Biochemist: The target is an LRAT domain-containing protein from Adineta steineri, with this sequence: MNSKIKIETFEKNLEVISKAQAGDMLKFQRGLHSHWGIYTGNGEIIHRWDPNGDMSNAQVWKSKINDIMAYDGDLQIHNFLDDKKKPLPISVIVEKAENALGTKGYGLLDKNCEHFVTECRYGQATSRQV

The starting minibinder is: NRRALRRKIRRAKRLYRELKRVARRAYRRGVITAKSRRNFIRFFARQIAKLEAKVDDPDSDEDEVLADWEFLVEQLELVIRRLREEIRKA

A model of the two together, with the target as the first chain:
């Protein structure tokens, strides 16, 4: 096990979190797929997720980053559509995420959570293929 | 609540001293580099300074300041726990 590489990822993730602002889309890389959430401040995110890993039961949850962040994966602030779309005001982004708490959704793992954050930040799910 | 805030600040500062001891030990045991040791110490010193500046800022929301200190405490606990785990494995 390469402890120094894992610790450096952990260091980097701390710095990323320290720079996050409410309304940012956070990307959690987990092997070959990514997970997404809306940062709401104070180390919390709102995201479409299932704590047991069954995405057919995924709902919108508010979670602590420390409870869901693996120190063996990259965390990024990744507002990838800011150059093409104007983000909603921060208070509106957070309100949309909070109003969605407890709602259910189905679909492909990455597209469901990615579509959720783009809808909150920009007002519509932008990465959809249809 | 001013009393809860003071308790969290004291806890954060106590944990910061612990972090410095544990990071030195992790470095001596070869589980982190000198650069990583410095980076952890500097990171948390910066976060403490940033949050201290908010304590007496009249424009700051007291509940948000408390939540920020609670998050800092949790981060310190997490780093210390992880470093101790790596020391134990070495």

Structural biologist: All structures and binding outcomes here are computed predictions, not experimental measurements.

Biochemist: I only have budget for mutations that improve binding. Does Gln47Leu in the binder qualify?

Structural biologist: It doesn't; predicted binding drops sharply. Gln47, in helix 2, only grazes target Ser18, yet with leucine the binder cannot be placed reliably. That slight contact doesn't explain the loss. The starting sequence remains the working design.

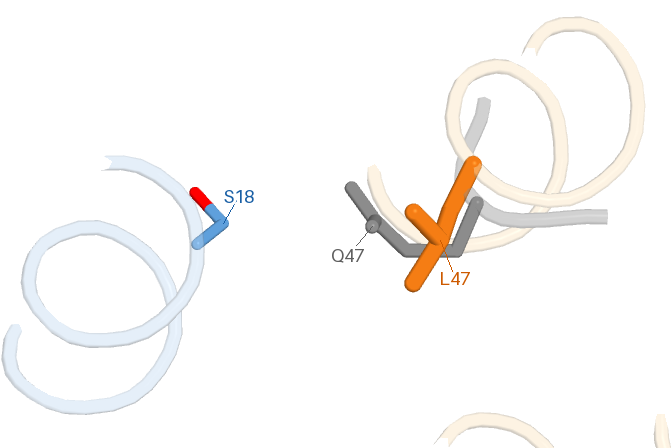
Gln47Leu beside target Ser18, with the old side chain gray, the new one orange and target residues blue. Each close-up shows one of several predicted models, with close polar atoms joined by dashes; the text counts only contacts that most of the models share.

Biochemist: Is Phe44Trp enhancing, neutral or detrimental for affinity?

Structural biologist: Strongly detrimental, by prediction. Phe44, in helix 2, lightly touches target Leu14, and tryptophan leaves no dependable binding arrangement. The larger ring may not fit there.

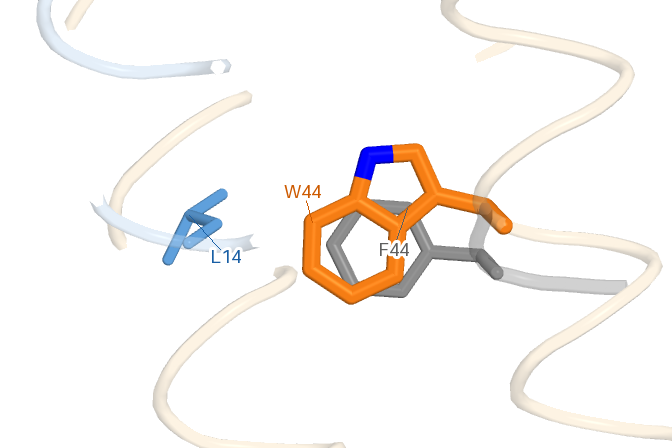
Phe44Trp beside target Leu14.

Biochemist: Are Gln47Asn and Leu78Tyr together likely to hurt the interaction?

Structural biologist: Yes, they are predicted to hurt it badly. Asn47 grazes target Ser18 just as glutamine does. In helix 3, Leu78 rests against target Phe10, Asn66 and Tyr71, whereas tyrosine keeps only Phe10. Binder Glu86 gains packing with target Ser3. A rigid ring may suit position 78 poorly, but either mutation could be responsible.

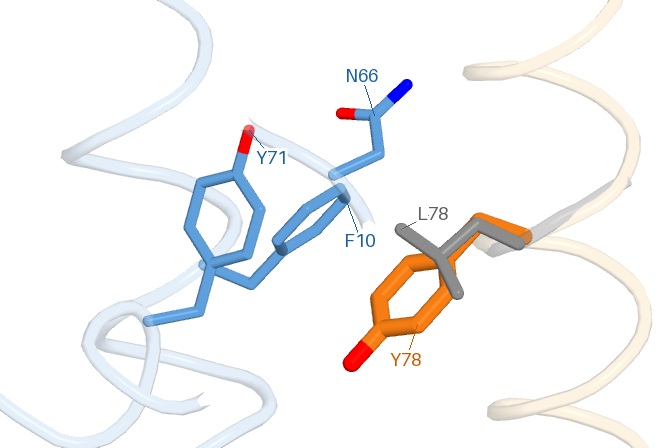
Leu78Tyr with target Phe10, Asn66 and Tyr71.

Biochemist: Give a verdict on Ser36His: tighter, looser or the same?

Structural biologist: Looser, as modelled. Ser36, in helix 2, hydrogen-bonds to target Glu11. Histidine loses that bond and merely brushes target Lys4, Ile7, Glu8 and Glu11, suggesting that a small, well-placed hydroxyl is worth more than glancing contacts.

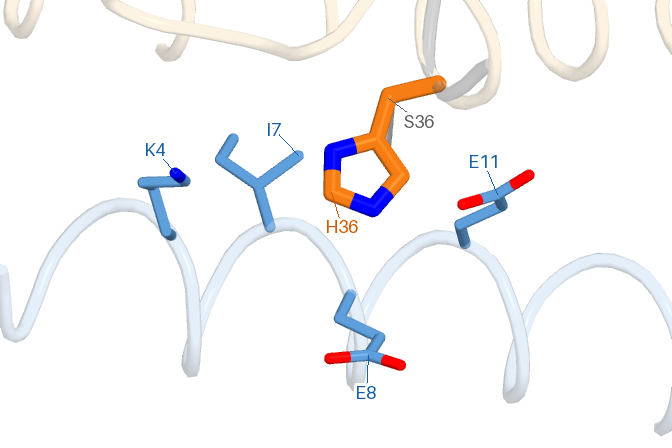
Ser36His with target Lys4, Ile7, Glu8 and Glu11.

Biochemist: Would Phe40Asp disrupt binding?

Structural biologist: Yes, severe disruption is predicted. Phe40, in helix 2, lies against target Ile7, Phe10, Glu11 and Leu14. With aspartate, no convincing complex emerges. Burying a negative charge on a largely hydrophobic patch, beside a glutamate, is probably costly.

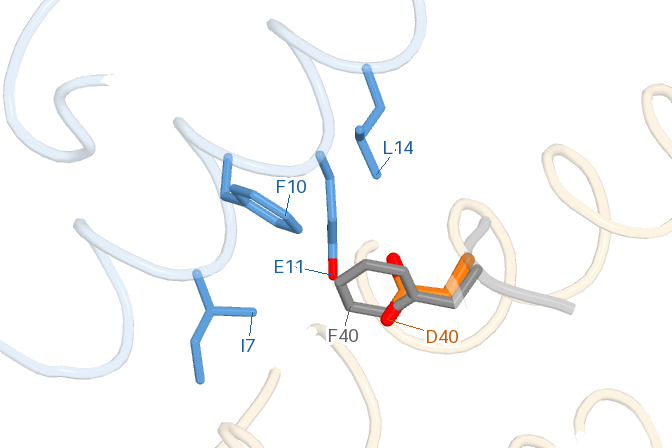
Phe40Asp with target Ile7, Phe10, Glu11 and Leu14.

Biochemist: Does Phe71Tyr with Glu86Phe earn a place in my budget?

Structural biologist: No, predicted binding falls steeply. In helix 3, Phe71 sits against target Ile17, Asn42 and Gly43, while Glu86 hydrogen-bonds to target Ser3. The double mutant has no trustworthy placement, so I cannot separate the added hydroxyl from the lost carboxylate.

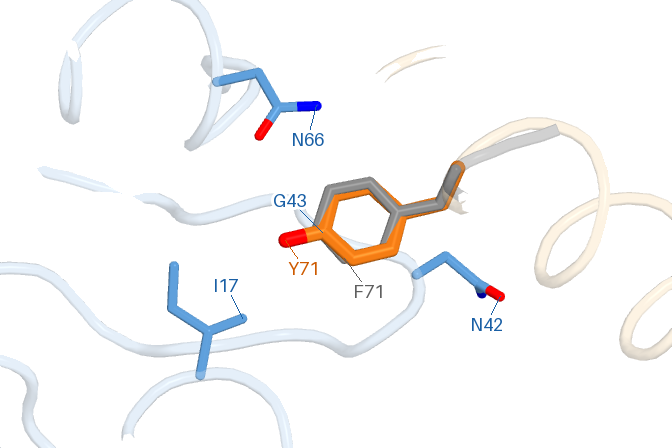
Phe71Tyr with target Ile17, Asn42, Gly43 and Asn66.

Biochemist: How would you classify the effect of Val79Ala on affinity?

Structural biologist: Enhancing, in the prediction. Both residues contact target Phe10 from helix 3, but new packing appears elsewhere: binder Thr33, Leu83 and Glu86 meet target Lys4, Ile7 and Ser3, respectively. The smaller side chain may let the binder settle closer. Val79Ala enters the working design.

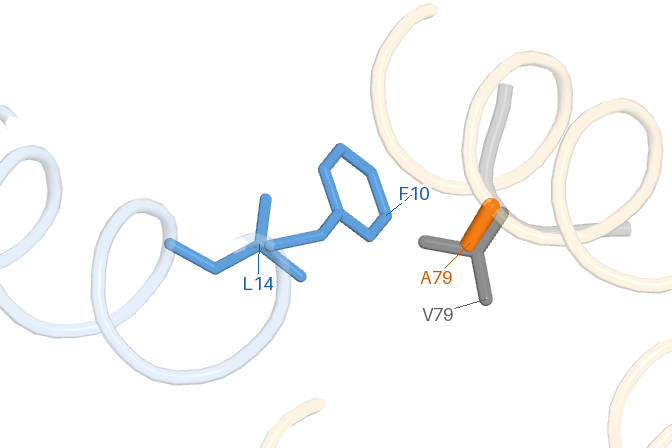
Val79Ala with target Phe10 and Leu14.

Biochemist: Is Phe44Leu likely to hurt that design's interaction?

Structural biologist: Yes, the predicted damage is large. Phe44 now packs against target Leu14, and leucine leaves the binder's position uncertain. Since tryptophan also fares badly, phenylalanine's particular shape seems to matter, perhaps partly in supporting the binder's own fold.

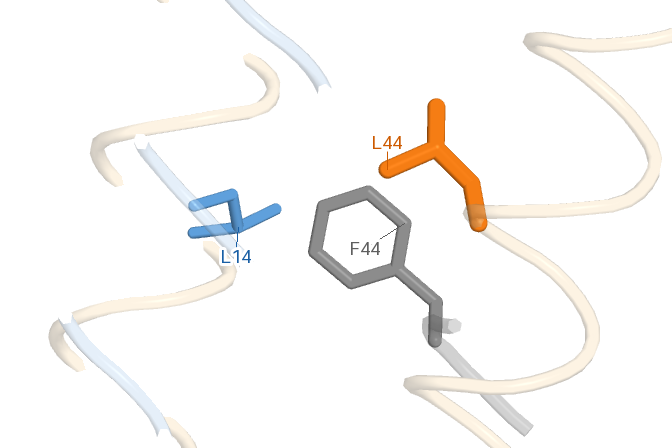
Phe44Leu beside target Leu14.

Biochemist: Tighter, looser or the same with Arg82Gly?

Structural biologist: Looser, by prediction. Arg82, in helix 3, lies against target Phe10 and Tyr71 and forms a salt bridge with target Asp72. Glycine gives these up and scarcely reaches target Ile7. Elsewhere, the binder gains contacts with target Glu11 and Asn66 but loses others with Lys4 and Asn42. Glycine's flexibility may also weaken the helix.

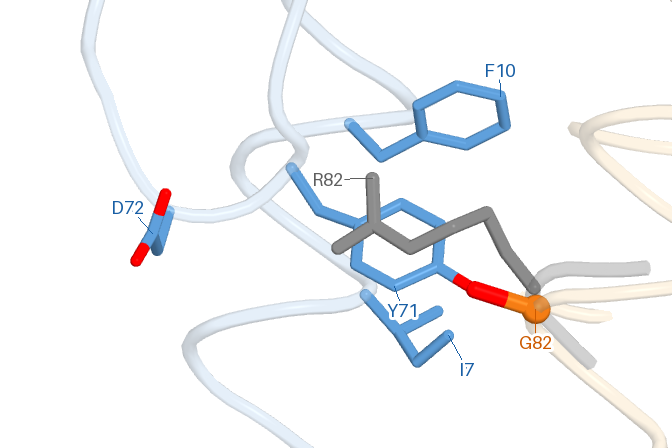
Arg82Gly with target Ile7, Phe10, Tyr71 and Asp72.

Biochemist: Would Glu74Ile with Arg82Thr disrupt binding?

Structural biologist: Yes, modelled binding weakens. In helix 3, Glu74's salt bridge to target Lys64 gives way to faint contact between isoleucine and target Asn66. Thr82 only skims target Ile7 and Phe10, lacking arginine's packing and salt bridge. Binder Asp68 also loses its hydrogen bond to target Asn42. Both mutations could contribute.

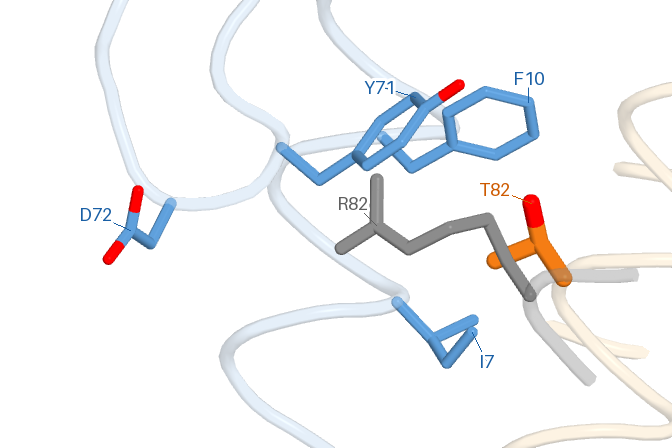
Arg82Thr with target Ile7, Phe10, Tyr71 and Asp72.

Biochemist: Does Phe40Met qualify as an improvement worth paying for?

Structural biologist: It doesn't; predicted binding is about flat. Of phenylalanine's packing partners, methionine keeps only target Phe10, while binder Val31 gains a backbone-to-backbone hydrogen bond with target Lys4. Unlike aspartate, methionine is hydrophobic, which may explain the tolerance. The working design keeps Phe40.

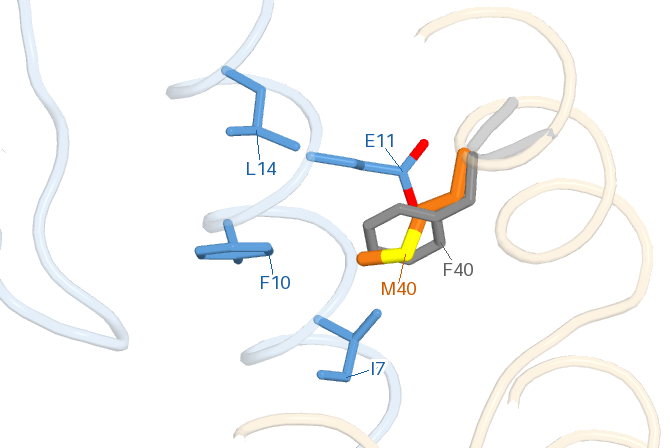
Phe40Met with target Ile7, Phe10, Glu11 and Leu14.

Biochemist: Classify Asp68Ser with Arg82Leu: enhancing, neutral or detrimental?

Structural biologist: Enhancing, as computed. Ser68, in helix 3, preserves aspartate's hydrogen bond to target Asn42. Leu82 gives up the salt bridge to target Asp72, but keeps target Phe10 and Tyr71 and adds Lys6 and Ile7. Broader nonpolar packing plausibly outweighs the charge pair, although this step isolates neither mutation. Both join Val79Ala in the working design.

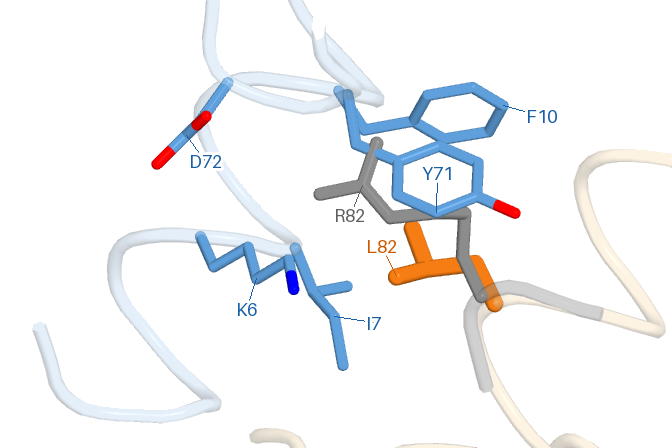
Arg82Leu with target Lys6, Ile7, Phe10, Tyr71 and Asp72.

Biochemist: Should I expect Phe71Val with Glu86Arg to hurt the interaction?

Structural biologist: Yes, it is predicted to suffer. Val71 keeps target Gly43 and gains a backbone hydrogen bond to Asn66, but loses Ile17 and Asn42. Arg86 keeps target Ile7 and pairs with Glu8, giving up glutamate's bonds to Ser3 and Lys6. Among other shifts, binder Leu82 loses target Tyr71. Either the smaller side chain or the charge reversal could be the cause.

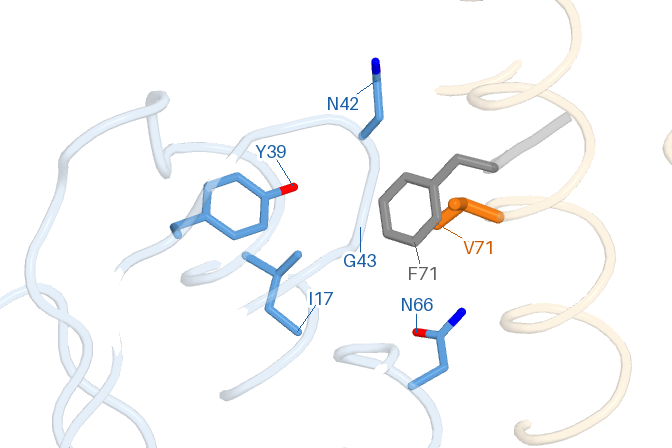
Phe71Val with target Ile17, Tyr39, Asn42, Gly43 and Asn66.

Biochemist: What is your verdict on Ala79Leu?

Structural biologist: Looser predicted binding. Leucine still meets target Phe10, but binder Thr33, Leu82 and Leu83 lose their packing with target Lys4, Tyr71 and Ile7, respectively. Alanine outperforms both valine and leucine, suggesting that bulk here props the surfaces apart.

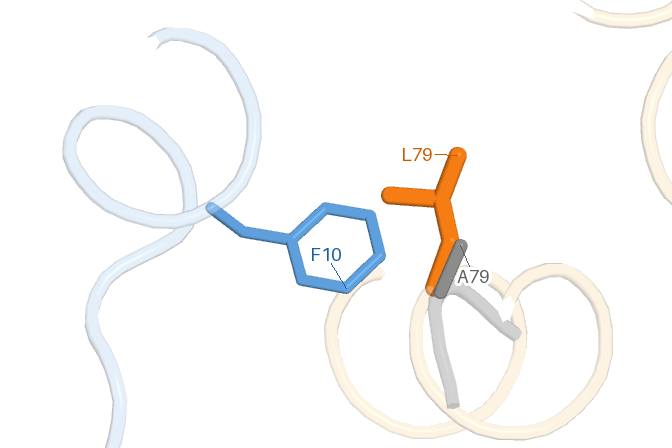
Ala79Leu beside target Phe10.

Biochemist: Would Gln75Tyr disrupt binding?

Structural biologist: Yes, predicted binding is much weaker. Gln75, in helix 3, rests on target Leu14. Tyrosine keeps that contact, adds target Ile17 and Asn66, and hydrogen-bonds to the latter. These contacts don't explain the loss; touching more of the target is no guarantee of improvement.

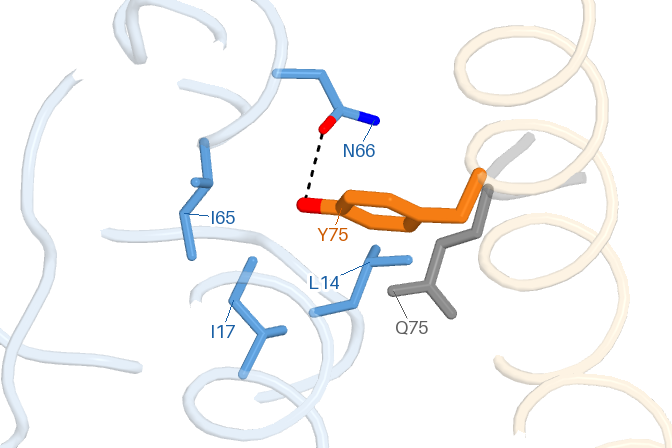
Gln75Tyr with target Leu14, Ile17, Ile65 and Asn66.

Biochemist: Does Gln47Arg with Leu82Gln qualify for my budget?

Structural biologist: It doesn't; computed binding goes down. Arg47 loses the faint touch on target Ser18 and finds no lasting partner. Gln82 retains target Phe10 but loses Lys6, Ile7 and Tyr71. A polar amide probably suits that patch less well, though the mutation at 47 may also contribute.

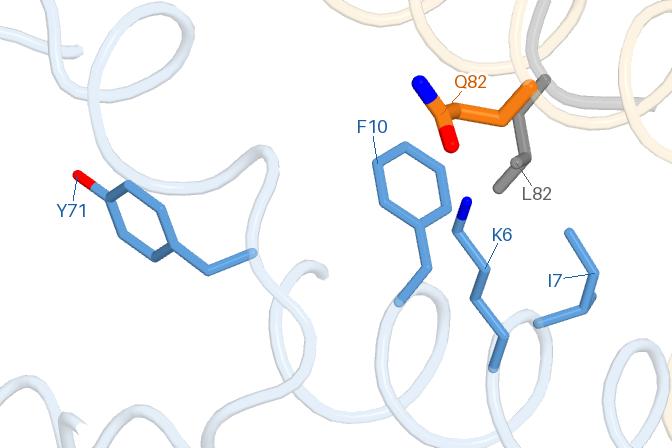
Leu82Gln with target Lys6, Ile7, Phe10 and Tyr71.

Biochemist: How do you classify Phe43Val with Ala79Leu?

Structural biologist: Strongly detrimental to predicted affinity. Phe43, in helix 2, spans target Leu14, Glu15 and Ser18; valine reaches only Leu14. Leu79 keeps target Phe10, but binder Ile32, Thr33 and Phe40 lose target Ile7, Lys4 and Phe10, respectively. Ala79Leu alone costs less, so removing the ring probably adds to the damage.

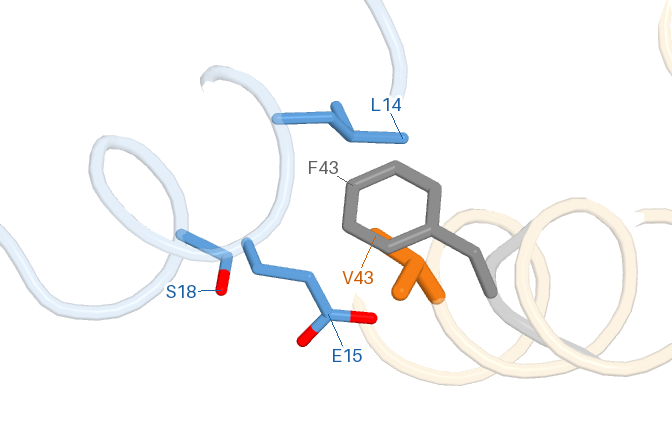
Phe43Val with target Leu14, Glu15 and Ser18.

Biochemist: Are Ile32Met and Leu78Met likely to hurt?

Structural biologist: No, the predicted interaction stays about the same. Met32, in a loop, keeps target Ile7, and Met78 keeps target Phe10, Asn66 and Tyr71. Binder Asn39 gains packing with target Glu11, while binder Phe40 loses target Leu14. Flexible methionine seems an adequate substitute, but neither mutation is carried forward.

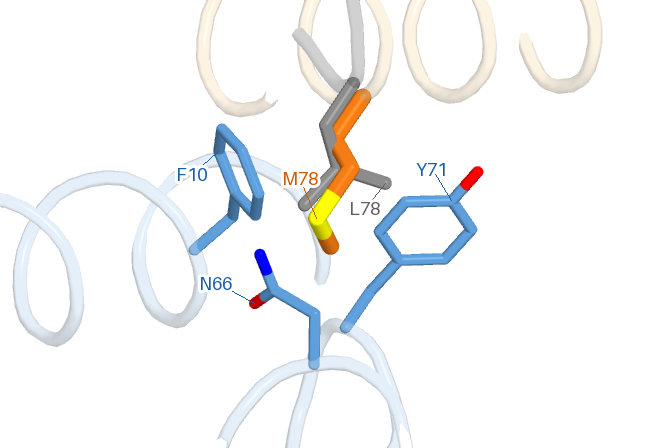
Leu78Met with target Phe10, Asn66 and Tyr71.

Biochemist: Is binding tighter, looser or the same with Arg81Gln?

Structural biologist: About the same, as modelled. Arg81, in helix 3, only brushes target Tyr71, and glutamine makes no consistent contact, so there is apparently little to lose. Arg81 stays.

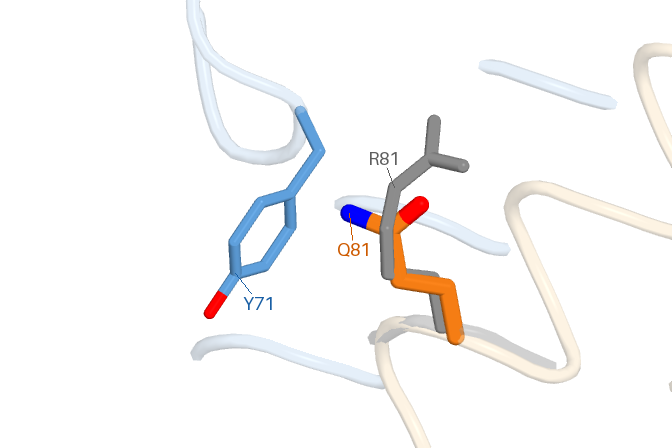
Arg81Gln beside target Tyr71.

Biochemist: Which design is best overall?

Structural biologist: The one carrying Asp68Ser, Val79Ala and Arg82Leu. It is predicted to bind far better than the start, with a confidently modelled interface: NRRALRRKIRRAKRLYRELKRVARRAYRRGVITAKSRRNFIRFFARQIAKLEAKVDDPDSDEDEVLASWEFLVEQLELAIRLLREEIRKA

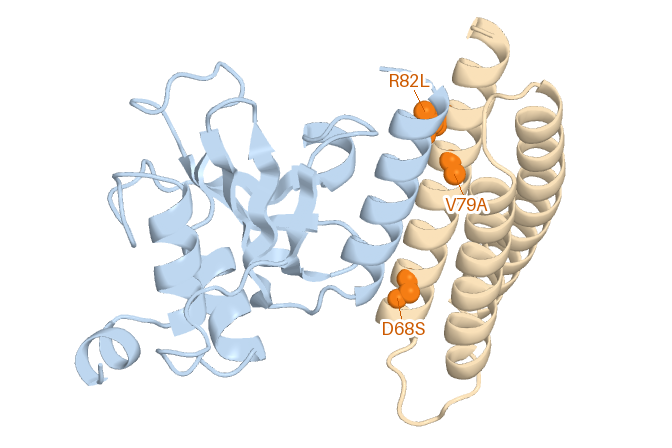
The final complex, with the target pale blue, the binder pale orange, and the Asp68Ser, Val79Ala and Arg82Leu side chains as orange spheres.

Biochemist: What does this target want from a binder?

Structural biologist: The predictions favor close hydrophobic packing along the target's helical face of Ile7, Phe10 and Leu14, extending to Ile17 and Tyr71. On the binder, that means phenylalanines at 40, 43, 44 and 71, leucines at 78 and 82, and a small alanine at 79. Methionine appears tolerated at 32, 40 and 78. The preferences at 43, 71 and 78, and for leucine at 82, rest on paired mutations and are less certain.

Around that core, the favored design has polar partners: binder Ser36 and Asn39 for target Glu11, Arg46 for target Glu15, Ser68 for target Asn42, Glu74 for target Lys64, and Glu86 for target Ser3 and Lys6. Of these binder residues, only Ser36 is changed on its own.

The predictions disfavor aspartate at 40, histidine at 36, resizing Phe44, extra bulk at 79 and stripping away the side chain at 82. They also favor keeping Gln47 and Gln75, for reasons the contacts don't reveal.